Designing an antibody Fv against a RelE/ParE family toxin

The starting design is an antibody Fv that sits across helices and loops of its target, a type II toxin-antitoxin system RelE/ParE family toxin from Citromicrobium. All structures and binding outcomes here are computed predictions, not measurements.

Target sequence: MTDLVISEAARADLREIVDYIARDNPERAETFLDELLARITAVAEHPQAYPVRTDWPVPVRAAVHRRYLIVFREQEQRVEIARVLHSARDIPAILRDQ

Starting design: VH: EVQLVESGGGLVQPGGSLRLSCAASGFTFSNYYIHWVRQAPGKGLEWVGWILPGYGFTDYADSVKGRFTISADTSKNTAYLQMNSLRAEDTAVYYCAREADSFDYWGQGTLVTVSS VL: DIQMTQSPSSLSASVGDRVTITCRASQDIGKEVAWYQQKPGKAPKLLIYSASSLQSGVPSRFSGSGSGTDFTLTISSLQPEDFATYYCQQDYDLSLTFGQGTKVEIK

A model of the two together, with the target as the first chain:
């Protein structure tokens, strides 16, 4: 079985997204978190379905959900979710500072 | 009572500029994606771009990148579409729409005609 | 961009008919499809989201199905108010795209 790890940075990203939505729509925040977590689970089941991004400064993969990027890496049957970021952010700059 | 009302459409020469407004009410404006969707006369729907007003994030269709800018004023619950370097193919009815799960509320549309 | 191909582009039907409209995505998009109805001079109206979820206030004669690349909107018994143009739309990719539309006309 592939191990799934959600990094501390990715957990903080998820909290920020959920907190933003929940200020005015807590039901949608809950369902959106469920959607993101389901996508993360699907990523961990088939990580090779998401090619390594050659246009980014580090060798990571990404899945898209509703304008968010789930940024992850796969090593030795372990999938680590590195970040969950809105696609409009400067992704290369954020990943460079890790 | 979610409402979206577009305004600012009209006749403009090619190469000209026009700013559309989308006035929103009945929901927390800053938390929802606001989309612009256009429809050329007798044609289908074309997505133009969106804004997430709380963050100020935007994105655009390739056909309008560099010419159109979406902005918002959260104190007025209003999104804007600034259209520059207008072309005849930009002639359309322009709608704004709120995205919840999908585009659940739309304005009535405003017509932009680009003609010499 | 993900292309959404609707068929047919138009159809004629009678009140009471079962109507089926299909939409094909150029890649697997899971269930990230919505369906809209548009009458002349009016804004589109959301019917179905997430491929099969019925929007509040939409009659139960409308249904959606499919996942992956092939999606269907069905009207189980066409009513006079259902003569309109229907659009599918994907929300899977960063660039949103609509199908070209299907016009449903009175026979």
């Amino acid at each position: 079985m592939t191990d799934l790890v959600i990094s501390e940075a990715a957990r903080a990203d998820l909290r920020e997204i959920v907190d933003y939505i929940a200020r005015d729509n807590p039901e949608r925040a809950e369902t959106f978190l469920d959607e993101l977590l389901a996508r993360i689970t699907a990523v961990a089941e088939h990580p090779q379905a998401y090619p390594v991004r050659t246009d980014w400064p580090v060798p990571v993969r990404a899945a898209v959900h509703r304008r968010y990027l789930i940024v992850f890496r796969e090593q030795e049957q372990r999938v680590e979710i590195a970040r969950v970021l809105h696609s409009a952010r400067d992704i290369p700059a954020i990943l460079r500072d890790q | 009572e979610v409402q979206l009302v577009e305004s600012g459409g009209g006749l403009v020469q090619p190469g000209g500029s026009l700013r559309l407004s989308c006035a929103a009410s009945g929901f927390t404006f800053s938390n929802y994606y606001i989309h612009w969707v256009r429809q050329a006369p007798g044609k289908g729907l074309e997505w133009v771009g969106w804004i997430l007003p709380g963050y100020g994030f935007t994105d655009y269709a390739d056909s309008v990148k560099g010419r159109f800018t979406i902005s918002a004023d959260t104190s007025k619950n209003t999104a804007y579409l600034q259209m520059n370097s207008l072309r005849a193919e930009d002639t359309a009815v322009y709608y704004c729409a709120r995205e919840a799960d999908s585009f659940d509320y739309w304005g009535q549309g405003t017509l932009v005609t680009v003609s010499s | 961009d993900i292309q959404m191909t609707q068929s047919p582009s138009s159809l004629s039907a009678s009140v009471g008919d079962r109507v089926t409209i299909t939409c094909r995505a150029s890649q697997d998009i899971g269930k990230e499809v919505a369906w809209y109805q548009q009458k002349p001079g009016k804004a589109p109206k959301l019917l179905i989201y997430s491929a099969s979820s019925l929007q509040s206030g939409v009659p139960s004669r409308f249904s959606g199905s499919g996942s992956g690349t092939d999606f269907t909107l069905t009207i189980s018994s066409l009513q006079p108010e259902d003569f309109a143009t229907y659009y599918c739309q994907q929300d899977y990719d960063l660039s949103l795209t609509f199908g070209q539309g299907t016009k449903v006309e009175i026979k």

Residues are numbered sequentially along each chain, not by an antibody scheme. Heavy-chain E99 and light-chain D91 form salt bridges with target R66 and R67, and light-chain E32 adds another to R66. Heavy-chain Y33, W50 and F57 gather around target H86, while the first two heavy-chain loops reach target Y20, D24 and N25. Each candidate is made from the best design so far, the incumbent, and compared with it.

Candidate 1. What happens with heavy-chain F57->D and E99->W together?

Result: Predicted binding is weaker. In the incumbent, heavy-chain F57 lies against target H86, A88 and R89, and heavy-chain E99 pairs with target R66 and R67. Aspartate gives up the broad ring and tryptophan gives up the negative charge. The candidate has no reliable placement on the target, and either mutation could be responsible.

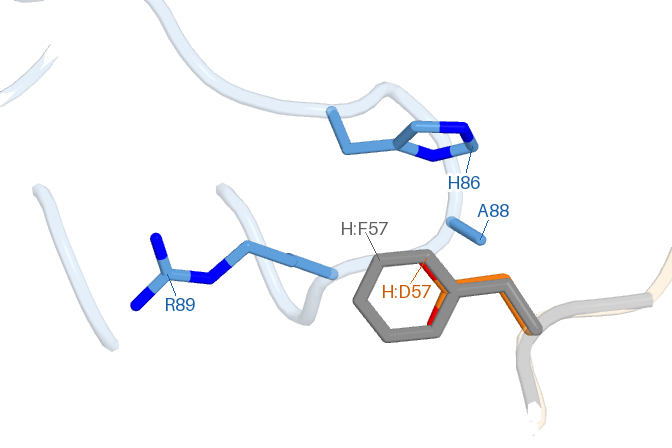
Heavy-chain F57->D overlaid on the incumbent's pose near target H86, A88 and R89, with the old side chain gray, the new one orange and the target blue. Dashes in these pictures mark polar contacts in a single prediction; the text goes by what most predictions agree on, which may be fewer bonds.

Candidate 2. How do heavy-chain Y33->V and light-chain Y92->N fare?

Result: The pair is computed to be unfavorable. Heavy-chain Y33 rests on target R67 and hydrogen-bonds to target H86, while light-chain Y92 covers target R39. Aromatic rings suit the flat face of arginine, and both replacements probably offer too little surface, though their contacts cannot be modelled with confidence.

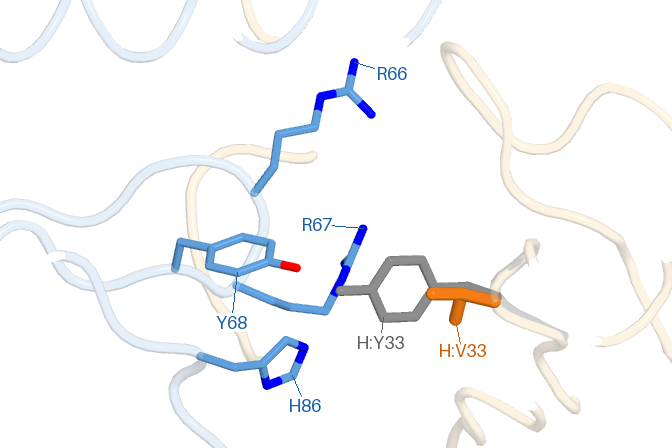
Heavy-chain Y33->V overlaid near target R66, R67, Y68 and H86.

Candidate 3. What does light-chain L94->S do?

Result: Computed binding goes down. This CDR-L3 leucine touches target R67 and S87, and with serine the binding position becomes uncertain. A small polar group may be a poor substitute for nonpolar bulk beside the arginine's long stem.

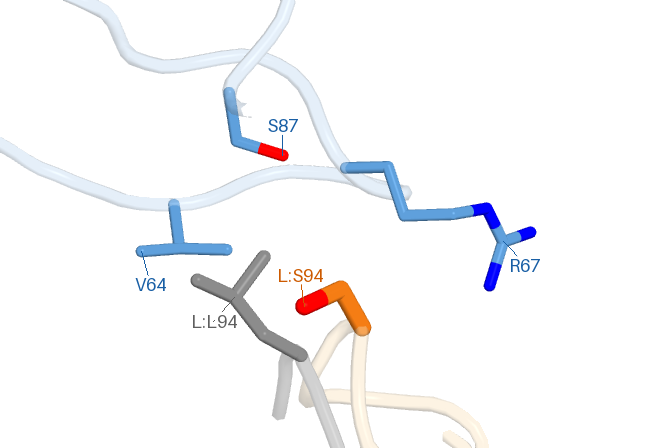
Light-chain L94->S overlaid near target V64, R67 and S87.

Candidate 4. What is the effect of heavy-chain Y33->D?

Result: It is inferior by the score. An acid near target R67 might look attractive, but this mutation removes both the CDR-H1 ring that supports that arginine and the hydrogen bond to target H86. No dependable complex emerges, suggesting that charge cannot replace the tyrosine's shape and reach.

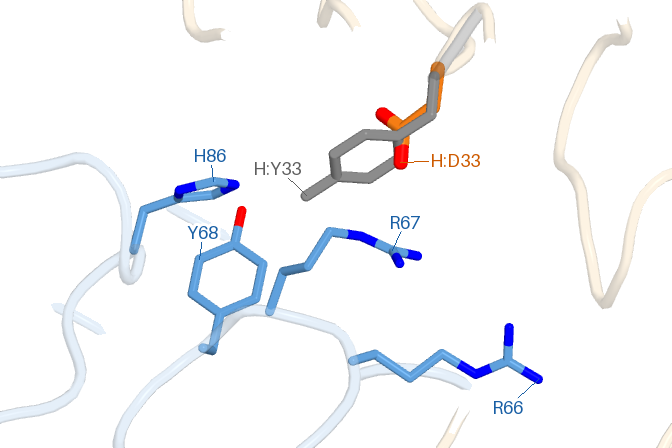
Heavy-chain Y33->D overlaid beside target R66, R67, Y68 and H86.

Candidate 5. How does light-chain L94->A compare?

Result: Predicted binding weakens. Alanine is nonpolar but probably too short to maintain leucine's contacts with target R67 and S87, and the Fv again lacks a settled position. Serine's polarity is thus unlikely to be the whole explanation for candidate 3.

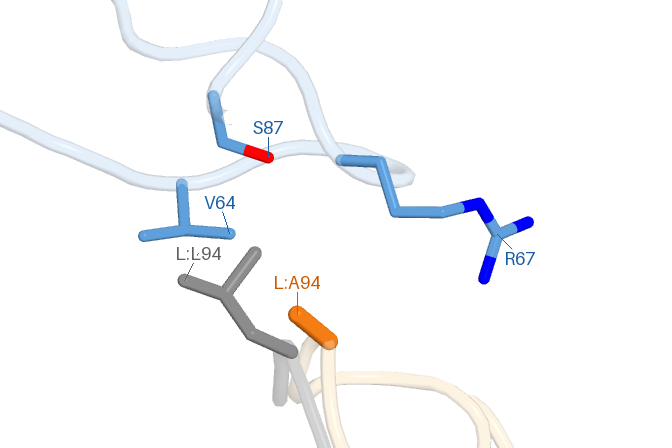
Light-chain L94->A overlaid beside target V64, R67 and S87.

Candidate 6. What follows from light-chain L94->H?

Result: The mutation is computed to be unfavorable. Histidine offers bulk toward target R67 and S87, but as a flat, polar ring, and it yields no trustworthy placement. Together, the three substitutions suggest that the site prefers leucine's particular size and nonpolar shape.

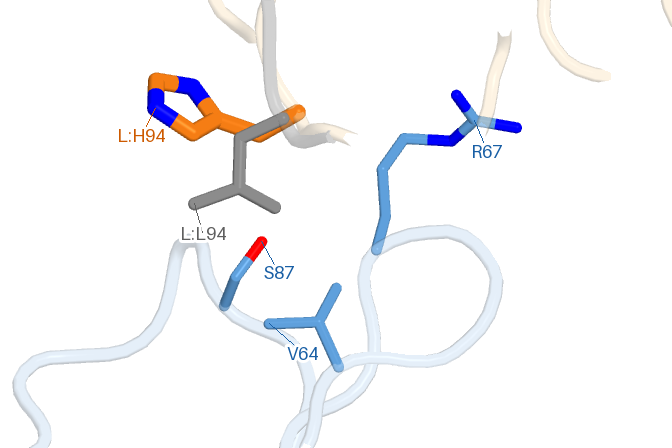
An overlay of light-chain L94->H with target V64, R67 and S87.

Candidate 7. What comes of heavy-chain F57->G and D101->A with light-chain Y92->V?

Result: Computed binding falls. The mutations remove the ring against target H86, A88 and R89, the heavy-chain D101 salt bridge to target R28, and the ring against target R39. With three side chains shortened at once and the new arrangement unresolved, no single loss can be blamed.

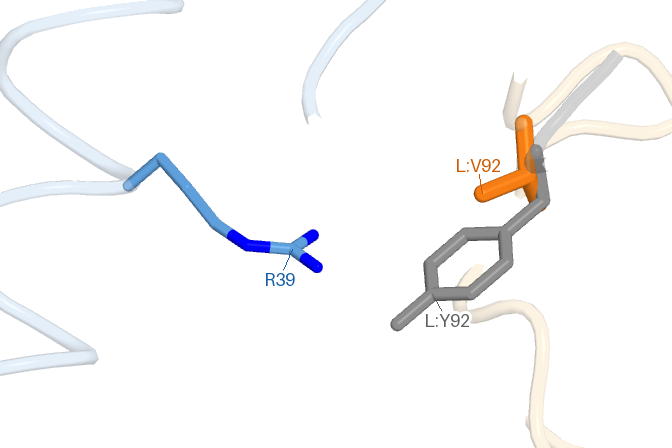
Light-chain Y92->V overlaid near target R39.

Candidate 8. How do heavy-chain D101->N and light-chain G30->D fare?

Result: Predicted binding is stronger, and both mutations carry forward in the new incumbent. Light-chain G30 has no lasting target contact, whereas aspartate at this CDR-L1 position forms a salt bridge with target R39. Heavy-chain D101 pairs with target R28 and makes a backbone hydrogen bond to target R66, but also lies near the like-charged target E35. Asparagine makes no consistent contact in this candidate. The gain may reflect the new salt bridge, relief of repulsion, or both.

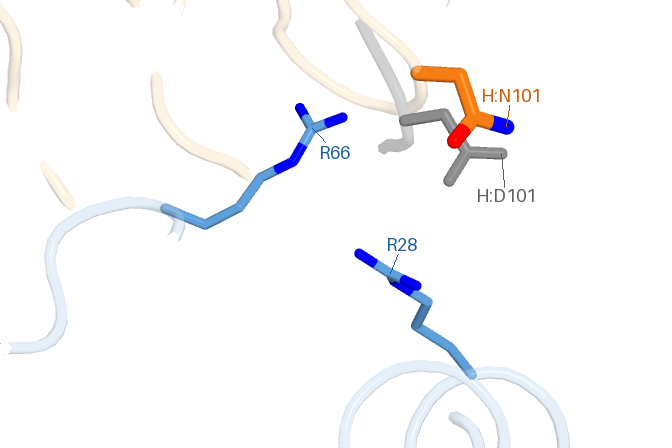
Heavy-chain D101->N with target R28 and R66.

Candidate 9. What does light-chain L96->G do?

Result: Computed binding drops sharply. The leucine only grazes target R67, so direct contact does not explain why glycine leaves the complex so uncertain. Leucine may support CDR-L3 or the junction between the two chains, where glycine would leave a gap and add flexibility.

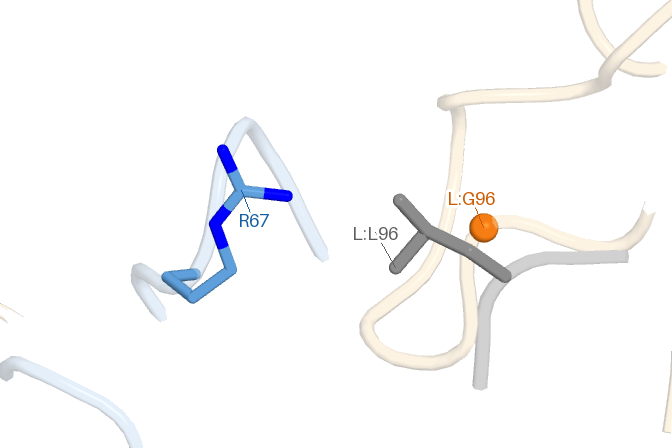
Light-chain L96->G overlaid near target R67.

Candidate 10. What is the effect of heavy-chain S102->F?

Result: It is far superior by the score and becomes the incumbent. Serine at this CDR-H3 position scarcely reaches target R66, while phenylalanine packs against it, plausibly steadying an arginine already held by salt bridges.

Contacts also shift elsewhere. Heavy-chain T28 and A100 gain backbone hydrogen bonds to target D24 and R28, respectively, and heavy-chain L52 meets target Y20. Packing is lost between heavy-chain N31 and target D24, and between light-chain L94 and target S87. Part of the benefit may come from this wider adjustment.

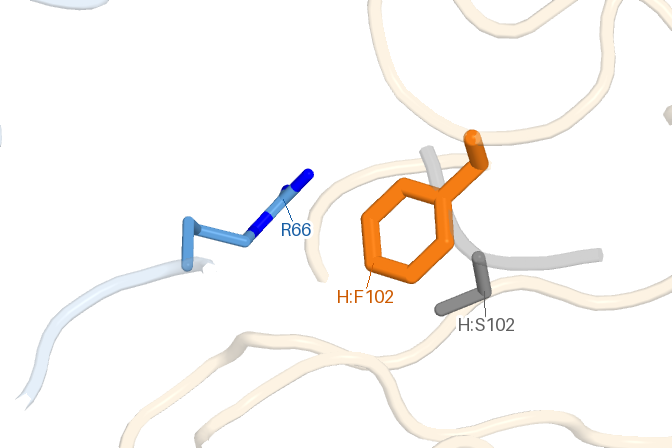
Heavy-chain S102->F with target R66.

Candidate 11. What happens with heavy-chain E99->W alone?

Result: Predicted binding is much weaker. The CDR-H3 glutamate bridges target R66 and R67, and with tryptophan the Fv cannot be placed reliably. This isolates one mutation from candidate 1 and suggests that a bulky neutral ring cannot stand in for the acid that balances these arginines.

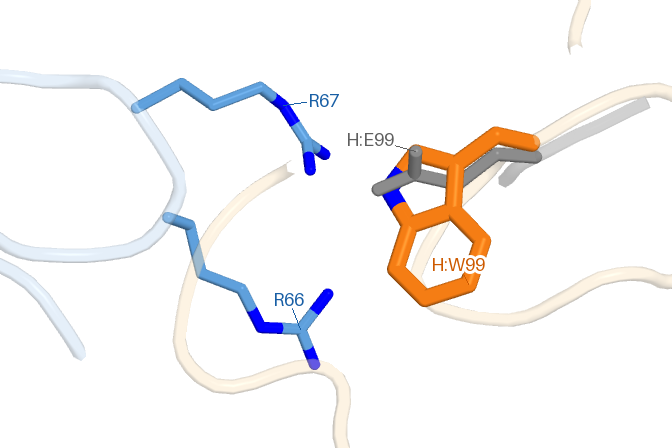
Heavy-chain E99->W overlaid near target R66 and R67.

Candidate 12. How do heavy-chain Y33->F and F102->H compare with the incumbent?

Result: They are computed to be strongly unfavorable. The first removes the hydroxyl and with it the hydrogen bond to target H86. The second makes the ring against target R66 smaller and more polar. No convincing complex forms, so keeping both positions aromatic appears insufficient, although the two effects cannot be separated.

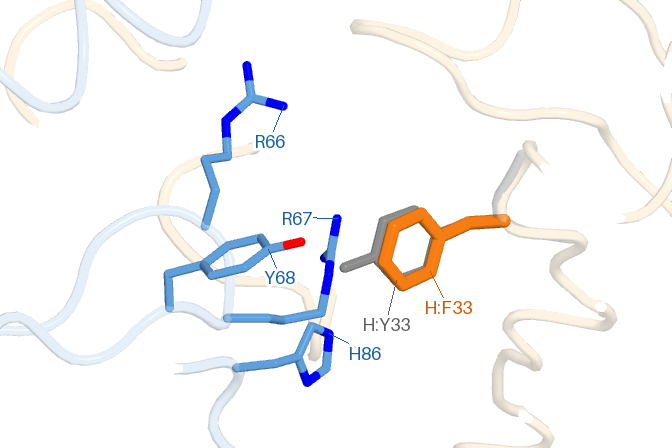
An overlay of heavy-chain Y33->F with target R66, R67, Y68 and H86.

Candidate 13. What follows from heavy-chain N101->Q?

Result: Computed binding goes down steeply. In the current incumbent, heavy-chain N101 lies against target R28 and hydrogen-bonds to target R66. Glutamine carries the same amide one carbon farther out, and its contacts are unresolved. The site probably has little tolerance for the extra length.

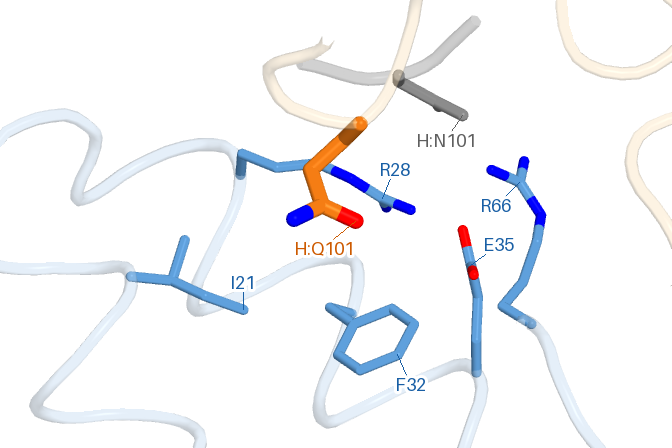
Heavy-chain N101->Q overlaid among target I21, R28, F32, E35 and R66.

Candidate 14. What comes of heavy-chain W50->L with light-chain D93->K?

Result: This candidate is far inferior by the score. Heavy-chain W50 spans target R67 and H86, while light-chain D93 just brushes target V64, R66 and R67. The new binding position is doubtful. Leucine may cover too little surface, and lysine may be repelled by the arginines.

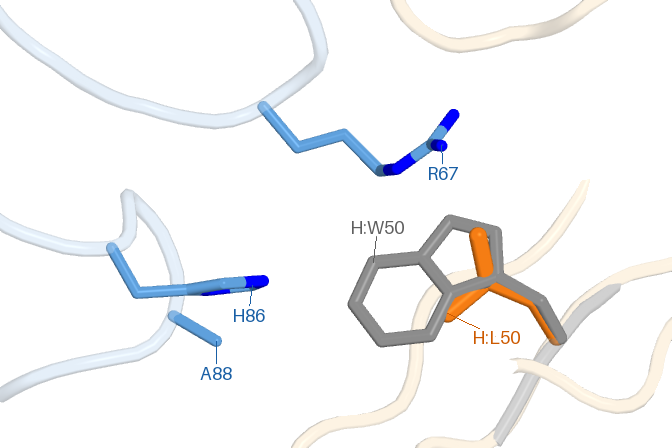
Heavy-chain W50->L overlaid near target R67, H86 and A88.

Candidate 15. What do light-chain D93->W and L96->E do together?

Result: Predicted binding weakens greatly. Both original residues touch the target only lightly around R67, and the replacements give no dependable pose, so contacts explain little. Tryptophan could crowd the loop, or glutamate could put a charge where leucine's nonpolar support is needed, in keeping with candidate 9.

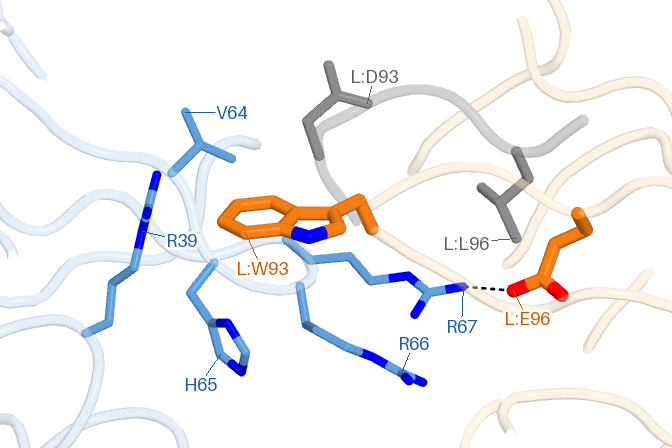
Light-chain D93->W and L96->E with target R39, V64, H65, R66 and R67.

Candidate 16. How does heavy-chain Y32->K fare alongside light-chain D30->N and L94->I?

Result: The combination is computed to be highly unfavorable, and the Fv sits differently. In the incumbent, heavy-chain Y32 packs and hydrogen-bonds with target D24, and light-chain L94 rests on target V64 and R67. Neither replacement holds a stable contact. Light-chain position 30 trades a faint contact with target R39 for one with target R28. These losses could be causes or consequences of the changed pose.

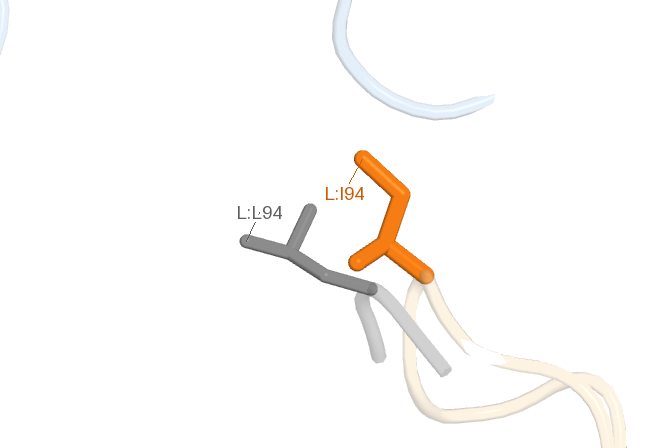
Light-chain L94->I, with the incumbent overlaid on the candidate's pose and no target residue drawn.

Candidate 17. What happens with heavy-chain F57->M and E99->R?

Result: Computed binding falls a long way. Flexible methionine replaces the ring against target H86, A88 and R89, and a positive charge replaces the acid paired with target R66 and R67. The complex is no longer well defined. Losing that acid is a plausible cause given candidate 11, but methionine may contribute.

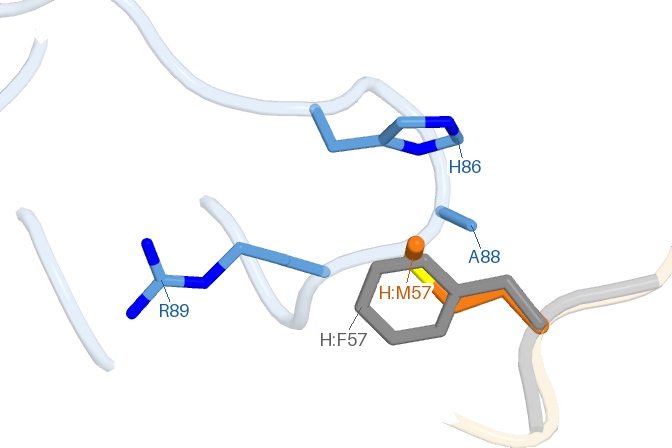
Heavy-chain F57->M overlaid near target H86, A88 and R89.

Candidate 18. What comes of heavy-chain N31->L and F57->Y with light-chain Y92->F?

Result: Computed binding goes up, and all three mutations are kept. Heavy-chain N31 hydrogen-bonds to the backbone of target Y20, whereas leucine lies across target Y20, R23 and D24. Heavy-chain Y57 preserves the packing with target H86, A88 and R89. Light-chain F92 retains both the contact with target R39 and a backbone-to-backbone hydrogen bond with target R66. Leucine's broader contact with the helix is the most visible change, but its contribution is not isolated.

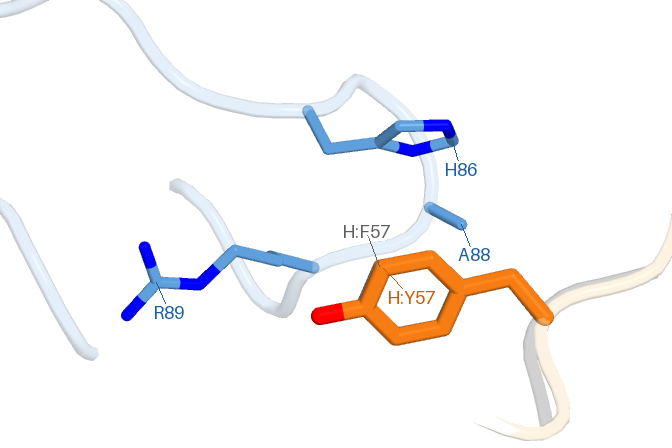
Heavy-chain F57->Y with target H86, A88 and R89.

Candidate 18 is the best design overall, with a confidently modelled interface and much stronger predicted binding than the start. It carries heavy-chain N31->L, F57->Y, D101->N and S102->F, plus light-chain G30->D and Y92->F.

Final design: VH: EVQLVESGGGLVQPGGSLRLSCAASGFTFSLYYIHWVRQAPGKGLEWVGWILPGYGYTDYADSVKGRFTISADTSKNTAYLQMNSLRAEDTAVYYCAREANFFDYWGQGTLVTVSS VL: DIQMTQSPSSLSASVGDRVTITCRASQDIDKEVAWYQQKPGKAPKLLIYSASSLQSGVPSRFSGSGSGTDFTLTISSLQPEDFATYYCQQDFDLSLTFGQGTKVEIK

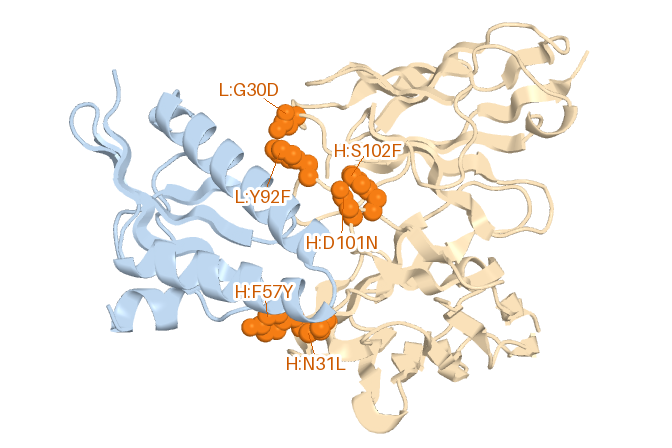
The whole final complex, with the target pale blue, the binder pale orange and side chains that differ from the start as orange spheres.

The predictions favor a binder that surrounds target R66 and R67 with both acids and packing surfaces. Heavy-chain E99 and light-chain E32 and D91 supply the charge. Heavy-chain Y33, W50 and F102 supply rings, with F102 the clearest single gain, and light-chain L94 adds nonpolar contact.

Around that center, they favor a ring at heavy-chain 57 for target H86, A88 and R89, and a short neutral amide at heavy-chain 101. Target R39 is met by a ring at light-chain 92 and an acid at light-chain 30, while heavy-chain T28, L31, Y32 and Y55 cover the helix at target Y20 and D24. Support for most of these outer choices comes from contacts or combined mutations, so it is less direct.

The predictions argue against removing the charge of heavy-chain E99, shrinking the interface rings, lengthening heavy-chain N101, or replacing light-chain L94 or L96, even though the latter hardly meets the target.